# Fitting a nanobody to a DUF1828 protein

The surface this nanobody covers runs across strands, loops and a short helix of a DUF1828 domain-containing protein from Lactobacillus. It mixes acidic side chains with the rings of a tryptophan, a phenylalanine and a histidine. All structures and binding effects here are inferred by computation, and none has been observed in a lab.

The target sequence: MDKEQLRTDIGNYVASQTNIVRVDKRTLQIATMMIDSYGDTVYVWVEEGEDHYRVSDDGRILFKLDPGQEDKELYDTAEDIALGSGYEFDEEHCEIYVDIDKKNVAQAAMKLAQLQVAISYLN

The starting nanobody: QVQLVESGGGLVQAGGSLRLSCAASGRTDGIYIMAWFRQAPGKEREFVAAVLRLGSTFYADSVKGRFTISRDNAKNTVFLQMNSLKPEDTAVYYCAAKDASVGSGGGKRYDYWGQGTQVTVSS

The two are predicted to dock like this:
């Protein structure tokens, strides 16, 4: 197995497992290859701002864990994890996000997907 | 202040369909979750479906594949299309919403509730 060919094959596989759809003129939804603790696809959103892009989870992972909106400590724990990973936490919408320039969007999206997997195991 | 009004409930035979609507009126700019709950006699109120700010949808396992939540982009109206109805779906269905301008985020109960609409599925 040639190591450079394997690197290329891994990259092509990741691309083939990534699905992106436009949800409105400023917003893309990414279905990532990551799977959470429930066996579900992990999604990331990219919102185009004036000078930046916001990469966020739409509050999806915390809503999945607490659709009844009853577990305050979950949100405090998730905020600590997000901040410790270099992400922001929108307390009003319960969203994990980062504002970032175009060249770093892909990296931020993949890291946010990993973060959602980690958070999914809190419940 | 926001008011939620449900409509579309009624009596239907098993295997049939109903479409519920929930219209939000008043100061709706901060609403970021719209959800459906239901409560059968003698049971606790249970989550049915929700739609989040960027369009994430969630369903209770008992309704996945049969119910579809959608939102009218031009209005703060959410719909619940209920197909393949079963007697077990008999309940009062409630619309609920979370408002970022009023609520402080996750782990806090829904800010607004409708009066409910009865759905009865005969065998």
């Amino acid at each position: 197995m040639d190591k450079e060919q394997l690197r290329t094959d891994i990259g092509n596989y990741v691309a083939s497992q990534t699905n992106i759809v436009r949800v409105d003129k400023r917003t893309l939804q990414i279905a990532t290859m990551m799977i959470d603790s429930y066996g579900d696809t992990v999604y990331v959103w990219v919102e185009e701002g004036e000078d930046h892009y916001r990469v966020s989870d739409d509050g999806r992972i915390l809503f999945k864990l607490d659709p009844g909106q009853e577990d305050k400590e979950l949100y405090d724990t998730a905020e600590d994890i997000a901040l410790g990973s270099g992400y922001e936490f929108d307390e009003e919408h319960c969203e994990i996000y980062v504002d970032i320039d175009k060249k770093n969007v892909a990296q931020a999206a993949m890291k946010l997907a990993q973060l959602q997997v980690a958070i999914s195991y809190l419940n | 202040q926001v008011q939620l009004v449900e409509s579309g409930g009624g009596l239907v035979q098993a295997g049939g369909s109903l479409r519920l609507s929930c219209a939000a009126s008043g100061r709706t700019d901060g609403i970021y979750i719209m959800a459906w709950f239901r409560q059968a006699p003698g049971k606790e109120r249970e989550f049915v479906a929700a739609v989040l700010r960027l369009g994430s949808t969630f369903y209770a396992d008992s309704v996945k594949g049969r119910f579809t939540i959608s939102r009218d982009n031009a209005k703060n109206t959410v719909f619940l299309q209920m197909n393949s109805l079963k007697p077990e779906d008999t309940a009062v269905y409630y619309c609920a919403a979370k408002d970022a301008s009023v609520g402080s985020g996750g782990g806090k109960r829904y800010d607004y509730w409708g009066q409910g609409t009865q759905v009865t599925v005969s065998s």

Numbering runs straight along each chain, without an antibody scheme. Every mutant is built on and compared with the reference, the best design so far.

## 1. What does Y32L do in CDR1?

The binder's Tyr32 rests against the target's His93. With leucine there, the mutant ranks far worse. It has no reliable placement on the target, which suggests that a flat ring suits the histidine better than a branched aliphatic group.

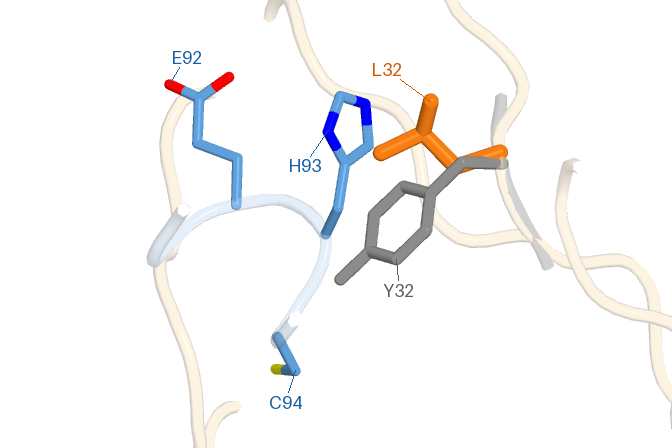
Y32L near the target's Glu92, His93 and Cys94, with the old side chain gray, the new one orange and target residues blue. Dashes in these pictures mark polar contacts in a single prediction; the discussion ignores those that don't recur across predictions.

## 2. How does L54E fare in CDR2?

The binder's Leu54 lies against the target's Trp45, Glu47 and Asp58, and its backbone hydrogen-bonds to Asp58. Glutamate ranks worse. The nanobody adopts a different pose, with Glu54 touching the target's Tyr38 and sitting near the like-charged Asp40. The acidic original site probably repels another carboxylate.

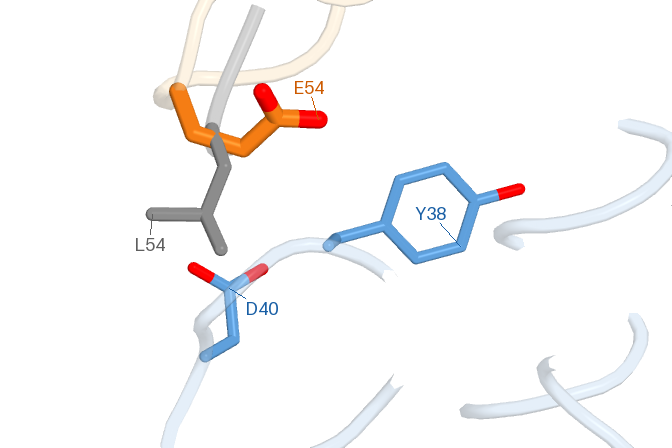
L54E near the target's Tyr38 and Asp40, with the old binder laid onto the new pose.

## 3. What happens with R53Y?

The binder's Arg53 forms salt bridges with the target's Glu47 and Glu95 and touches His93. The tyrosine mutant ranks far worse, and its position on the target is uncertain. The likely cost is the positive charge that paired with both glutamates.

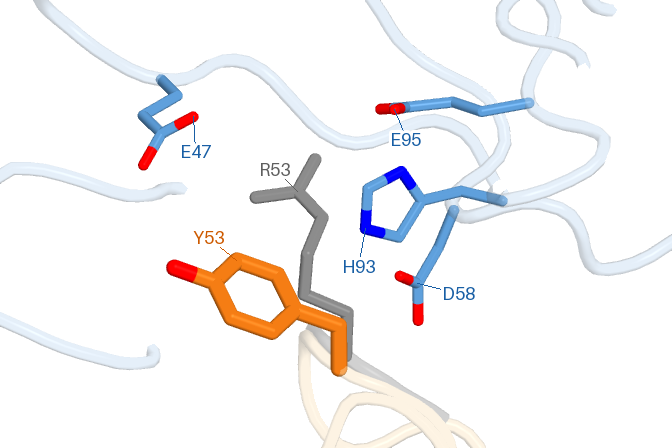
R53Y beside the target's Glu47, Asp58, His93 and Glu95.

## 4. How do L52R and G107S work together?

The binder's Leu52 contacts the target's Asp58 and Phe63, while Gly107 in CDR3 only grazes the loop around the target's Gln69. Together the edits rank far worse, leaving no dependable pose. A long, charged arginine may fit poorly against Phe63, but the serine could also be responsible.

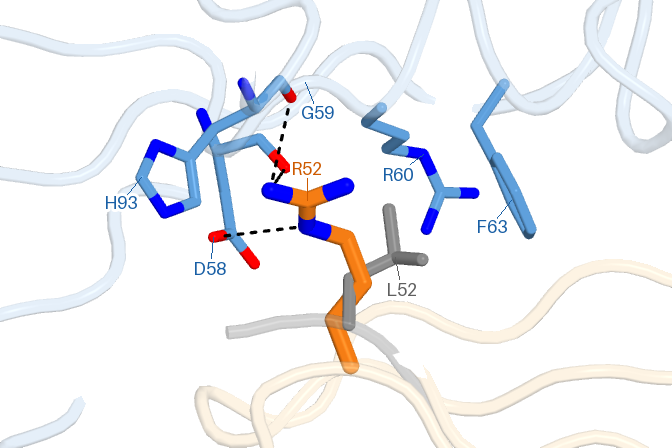
L52R among the target's Asp58, Gly59, Arg60, Phe63 and His93.

## 5. What comes of S56P with G106E?

The binder's Ser56 touches the target's Trp45 and hydrogen-bonds to Asp58 through both backbone and side chain. The binder's Gly106 brushes the target's Gln69, Tyr75 and Cys94. This pair ranks far worse, with no convincing complex. Proline lacks both of serine's hydrogen-bond donors, and glutamate adds charge near an acidic surface, so either could be at fault.

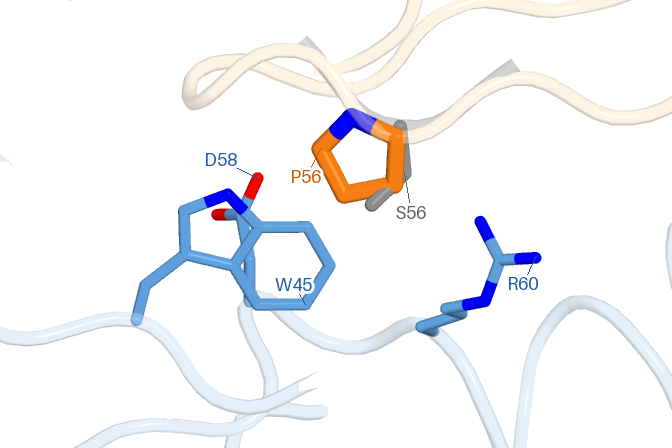
S56P beside the target's Trp45, Asp58 and Arg60.

## 6. Where do I33V and G105N lead?

The binder's Ile33 leans on the target's Phe63, and Gly105 skims the target's Gln69, Glu91 and Cys94. The mutant ranks far worse and cannot be placed reliably. Valine trims only one carbon, while asparagine may restrict a loop that needs glycine's freedom, but the two effects cannot be separated.

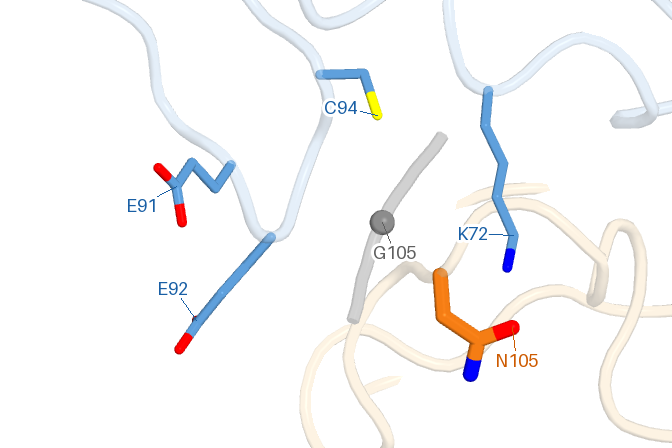
G105N near the target's Lys72, Glu91, Glu92 and Cys94, with the mutant laid onto the earlier pose.

## 7. What about I33P with G106V?

These edits replace the binder's Ile33, against the target's Phe63, and Gly106, at the fringe of the interface. The mutant ranks better and becomes the reference, carrying both edits forward.

Pro33 makes no lasting target contact, while Val106 meets the target's Gln69. The binder's Lys98 trades Gln69 for a salt bridge with the target's Glu92, and Arg53 leaves His93. The binder's Arg109 gains contact with the target's Phe63 and a hydrogen bond to the Asp66 backbone. The gain may come from this rearrangement, though this mutant alone cannot say which edit drives it.

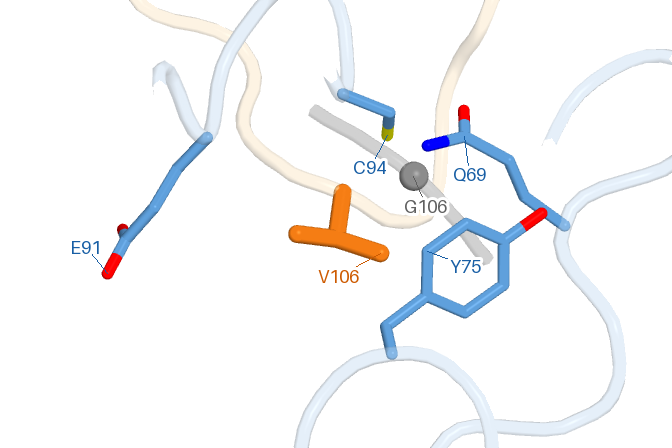
G106V near the target's Gln69, Tyr75, Glu91 and Cys94.

## 8. What does R109L change in CDR3?

The binder's Arg109 now touches the target's Phe63, Pro67 and Gln69, and hydrogen-bonds to Tyr75 and the backbones of Asp66 and Pro67. Leucine ranks worse. It merely grazes the target's Gly68, and despite a few new contacts elsewhere, the binder's Tyr32 loses His93 and Lys98 loses its salt bridge. Arginine's reach and hydrogen-bond donors seem to hold this loop in place.

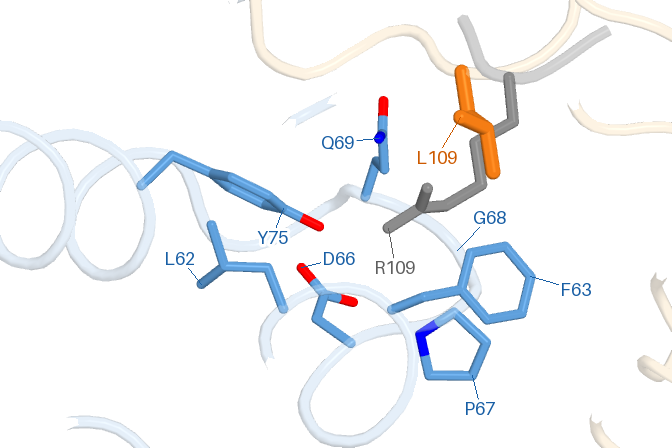
R109L near the target's Phe63, Asp66, Pro67, Gly68, Gln69 and Tyr75.

## 9. How do Y32F and L54P fare as a pair?

In the reference, the binder's Tyr32 touches the target's His93 and makes a backbone hydrogen bond with it. The binder's Leu54 sits against the target's Trp45, Glu47 and Asp58, with backbone hydrogen bonds to Trp45 and Asp58. The pair ranks far worse, and no trustworthy pose emerges. Proline, having no backbone NH, is the natural suspect, but the missing tyrosine hydroxyl may matter too.

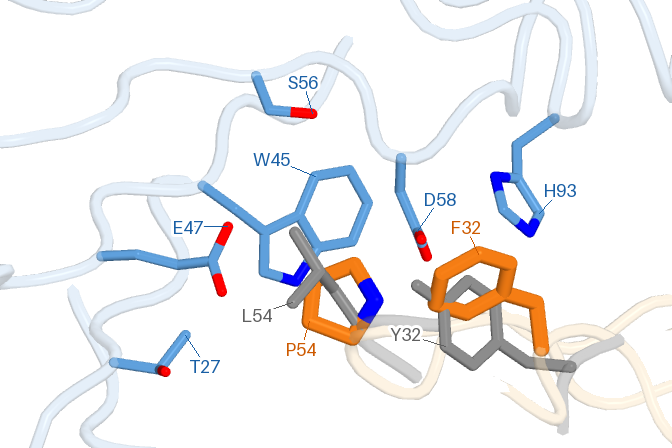
L54P and Y32F near the target's Trp45, Glu47, Asp58 and His93, with the mutant laid onto the earlier pose.

## 10. What is the effect of A100L?

The binder's Ala100 makes only glancing contact with the target's Glu92 and His93. Enlarging it to leucine ranks worse. Leu100 presses against both residues, but the binder's Lys98 loses its salt bridge to Glu92. The added bulk may displace a charge pair worth more than the extra packing.

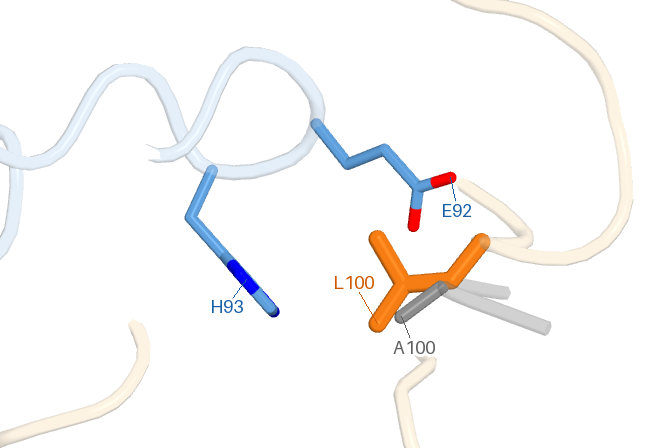
A100L beside the target's Glu92 and His93.

## 11. How does L54I compare?

This edit swaps the binder's Leu54, against the target's Trp45, Glu47 and Asp58, for its isomer. The mutant ranks worse. Ile54 keeps those neighbors but loses the backbone hydrogen bond to Trp45. The binder's Arg53 also comes close to the target's like-charged Arg54, and the binder's Arg109 stops resting against Pro67. Branching nearer the backbone may nudge CDR2 out of its fit.

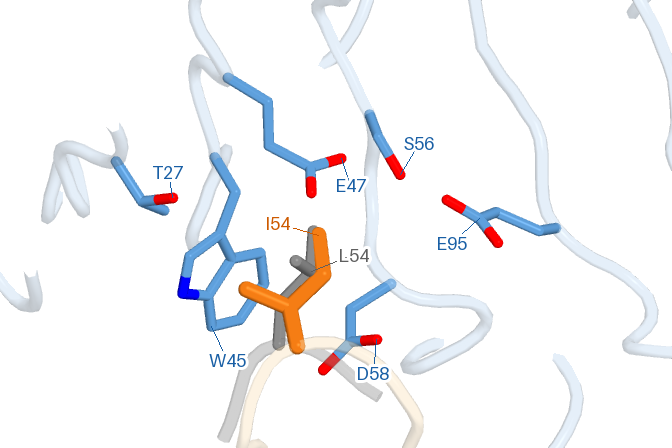
L54I near the target's Trp45, Glu47, Asp58 and Glu95.

## 12. What follows from R53N?

In the reference, the binder's Arg53 bridges the target's Glu47 and Glu95, and its backbone hydrogen-bonds to Asp58. With asparagine, the design ranks worse. The backbone bond survives, but both salt bridges go. The binder's Pro33 gains Phe63 while Tyr32 loses His93. As with tyrosine, a neutral side chain apparently cannot satisfy the two glutamates.

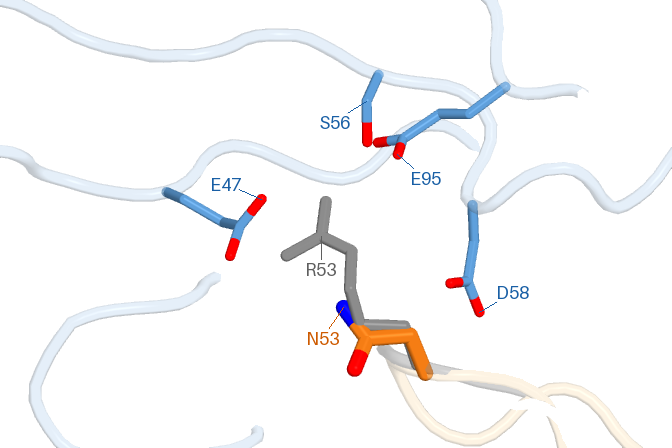
R53N near the target's Glu47, Ser56, Asp58 and Glu95.

## 13. What happens with R109I?

Isoleucine replaces the binder's Arg109, which touches the target's Phe63 and bonds to Asp66, Pro67 and Tyr75. It ranks worse. Ile109 settles against the target's Gly68, the binder's Lys98 switches from Glu92 back to Gln69, and Tyr32 loses His93. The resemblance to R109L suggests that a short hydrocarbon cannot replace arginine's hydrogen bonds.

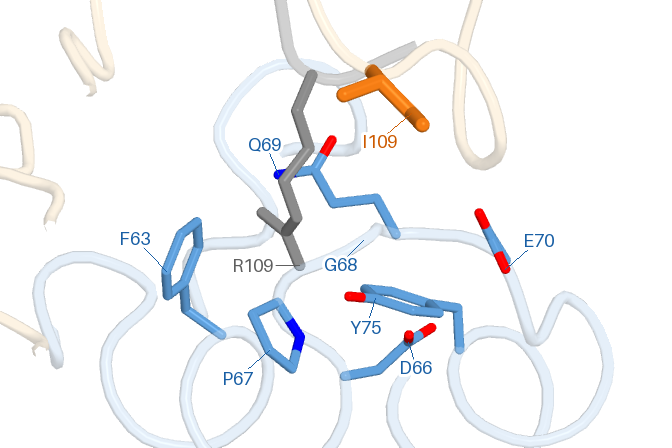
R109I near the target's Phe63, Asp66, Pro67, Gly68, Gln69 and Tyr75.

## 14. Where does V106G lead?

The binder's Val106 rests against the target's Gln69, and this edit restores the original glycine. The mutant ranks better and takes over as the reference. Gly106 only skims the target's Gln69, Glu91 and Glu92. The binder's Ala100 gains contact with His93, while Arg109 lets go of Gln69. Glycine may let CDR3 settle more easily. With the valine gone, the gain over the start belongs to I33P.

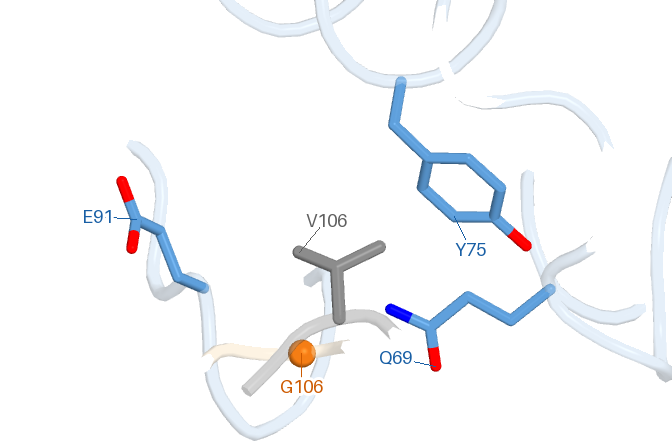
V106G near the target's Gln69, Tyr75 and Glu91.

## 15. How do L54N and S56Q act together?

The binder's Leu54 and Ser56 both touch the target's Trp45 and hydrogen-bond to Asp58. Leu54 also meets the target's Glu47, and Ser56 its Arg60. The double mutant ranks far worse, without a credible pose. Asparagine gives up a nonpolar surface and glutamine may be too long for serine's hydrogen bond, though neither is tested alone.

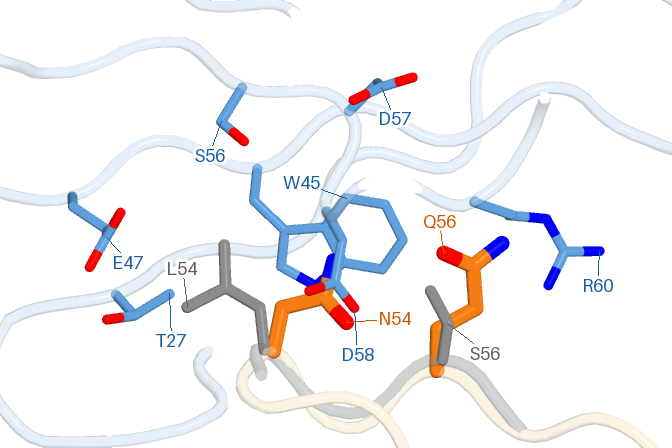
L54N and S56Q near the target's Trp45, Glu47, Asp58 and Arg60, with the mutant laid onto the earlier pose.

## 16. What comes of F58Y with G103I?

The binder's Phe58 lies against the target's Arg60, Phe63 and Lys64, while Gly103 just brushes the target's Glu92. This mutant ranks far worse. Tyr58 keeps Phe63 and Lys64 but loses Arg60, and Ile103 still hardly reaches Glu92. The binder's Phe47, Ser56 and Gly107 even gain contacts, so the interface does little to explain so large a drop, and neither edit can be singled out.

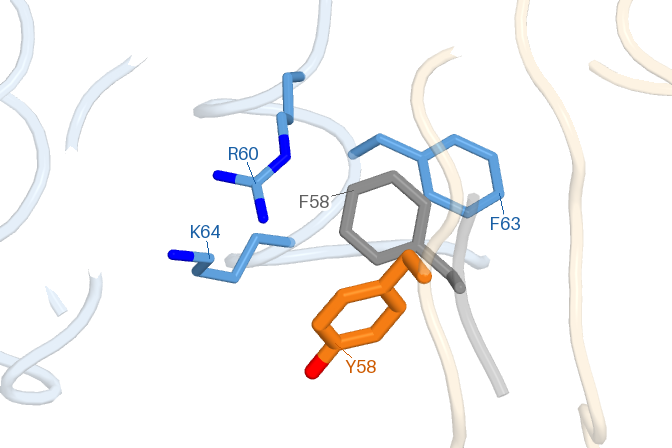
F58Y beside the target's Arg60, Phe63 and Lys64.

## What this target wants

The best design is mutant 14, which differs from the start only by I33P: QVQLVESGGGLVQAGGSLRLSCAASGRTDGIYPMAWFRQAPGKEREFVAAVLRLGSTFYADSVKGRFTISRDNAKNTVFLQMNSLKPEDTAVYYCAAKDASVGSGGGKRYDYWGQGTQVTVSS

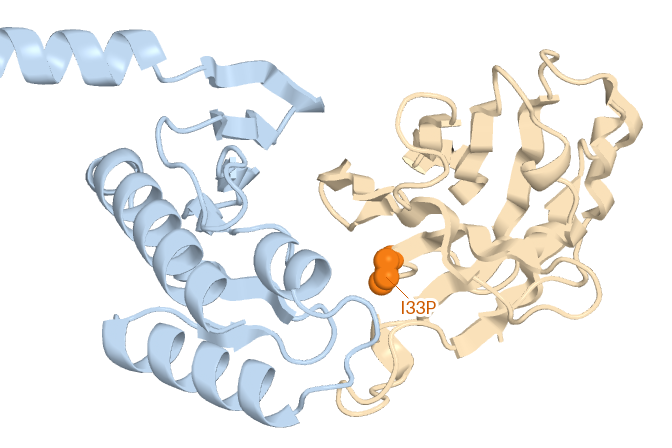
The whole complex, with the target pale blue, the binder pale orange and the changed side chain as orange spheres.

It ranks far better than the start, and its predicted interface is moderately confident. Pro33 has no steady target contact, so it probably helps by shaping the neighboring loops.

The predictions favor a CDR2 whose backbone, from Arg53 to Ser56, hydrogen-bonds to the target's Asp58. They favor arginine at binder position 53 for the target's Glu47 and Glu95, and leucine at 54 against Trp45. The binder's Phe47, Ala50, Leu52 and Phe58 give the target's Phe63 a nonpolar cradle, although these positions and Ser56 are never edited alone.

Around that core, the predictions favor tyrosine at binder position 32 against the target's His93, and a small residue at 100 that leaves Lys98 paired with Glu92. Arginine at 109 supplies hydrogen bonds to the target's Asp66, Pro67 and Tyr75. Glycine is preferred to valine at binder position 106, next to Ser104 and Gly105, which make backbone hydrogen bonds with Glu92.

The changes to avoid, by these predictions, are neutralizing either of those arginines, putting an acid or even isoleucine at 54, and adding bulk to CDR3 just to gain contacts.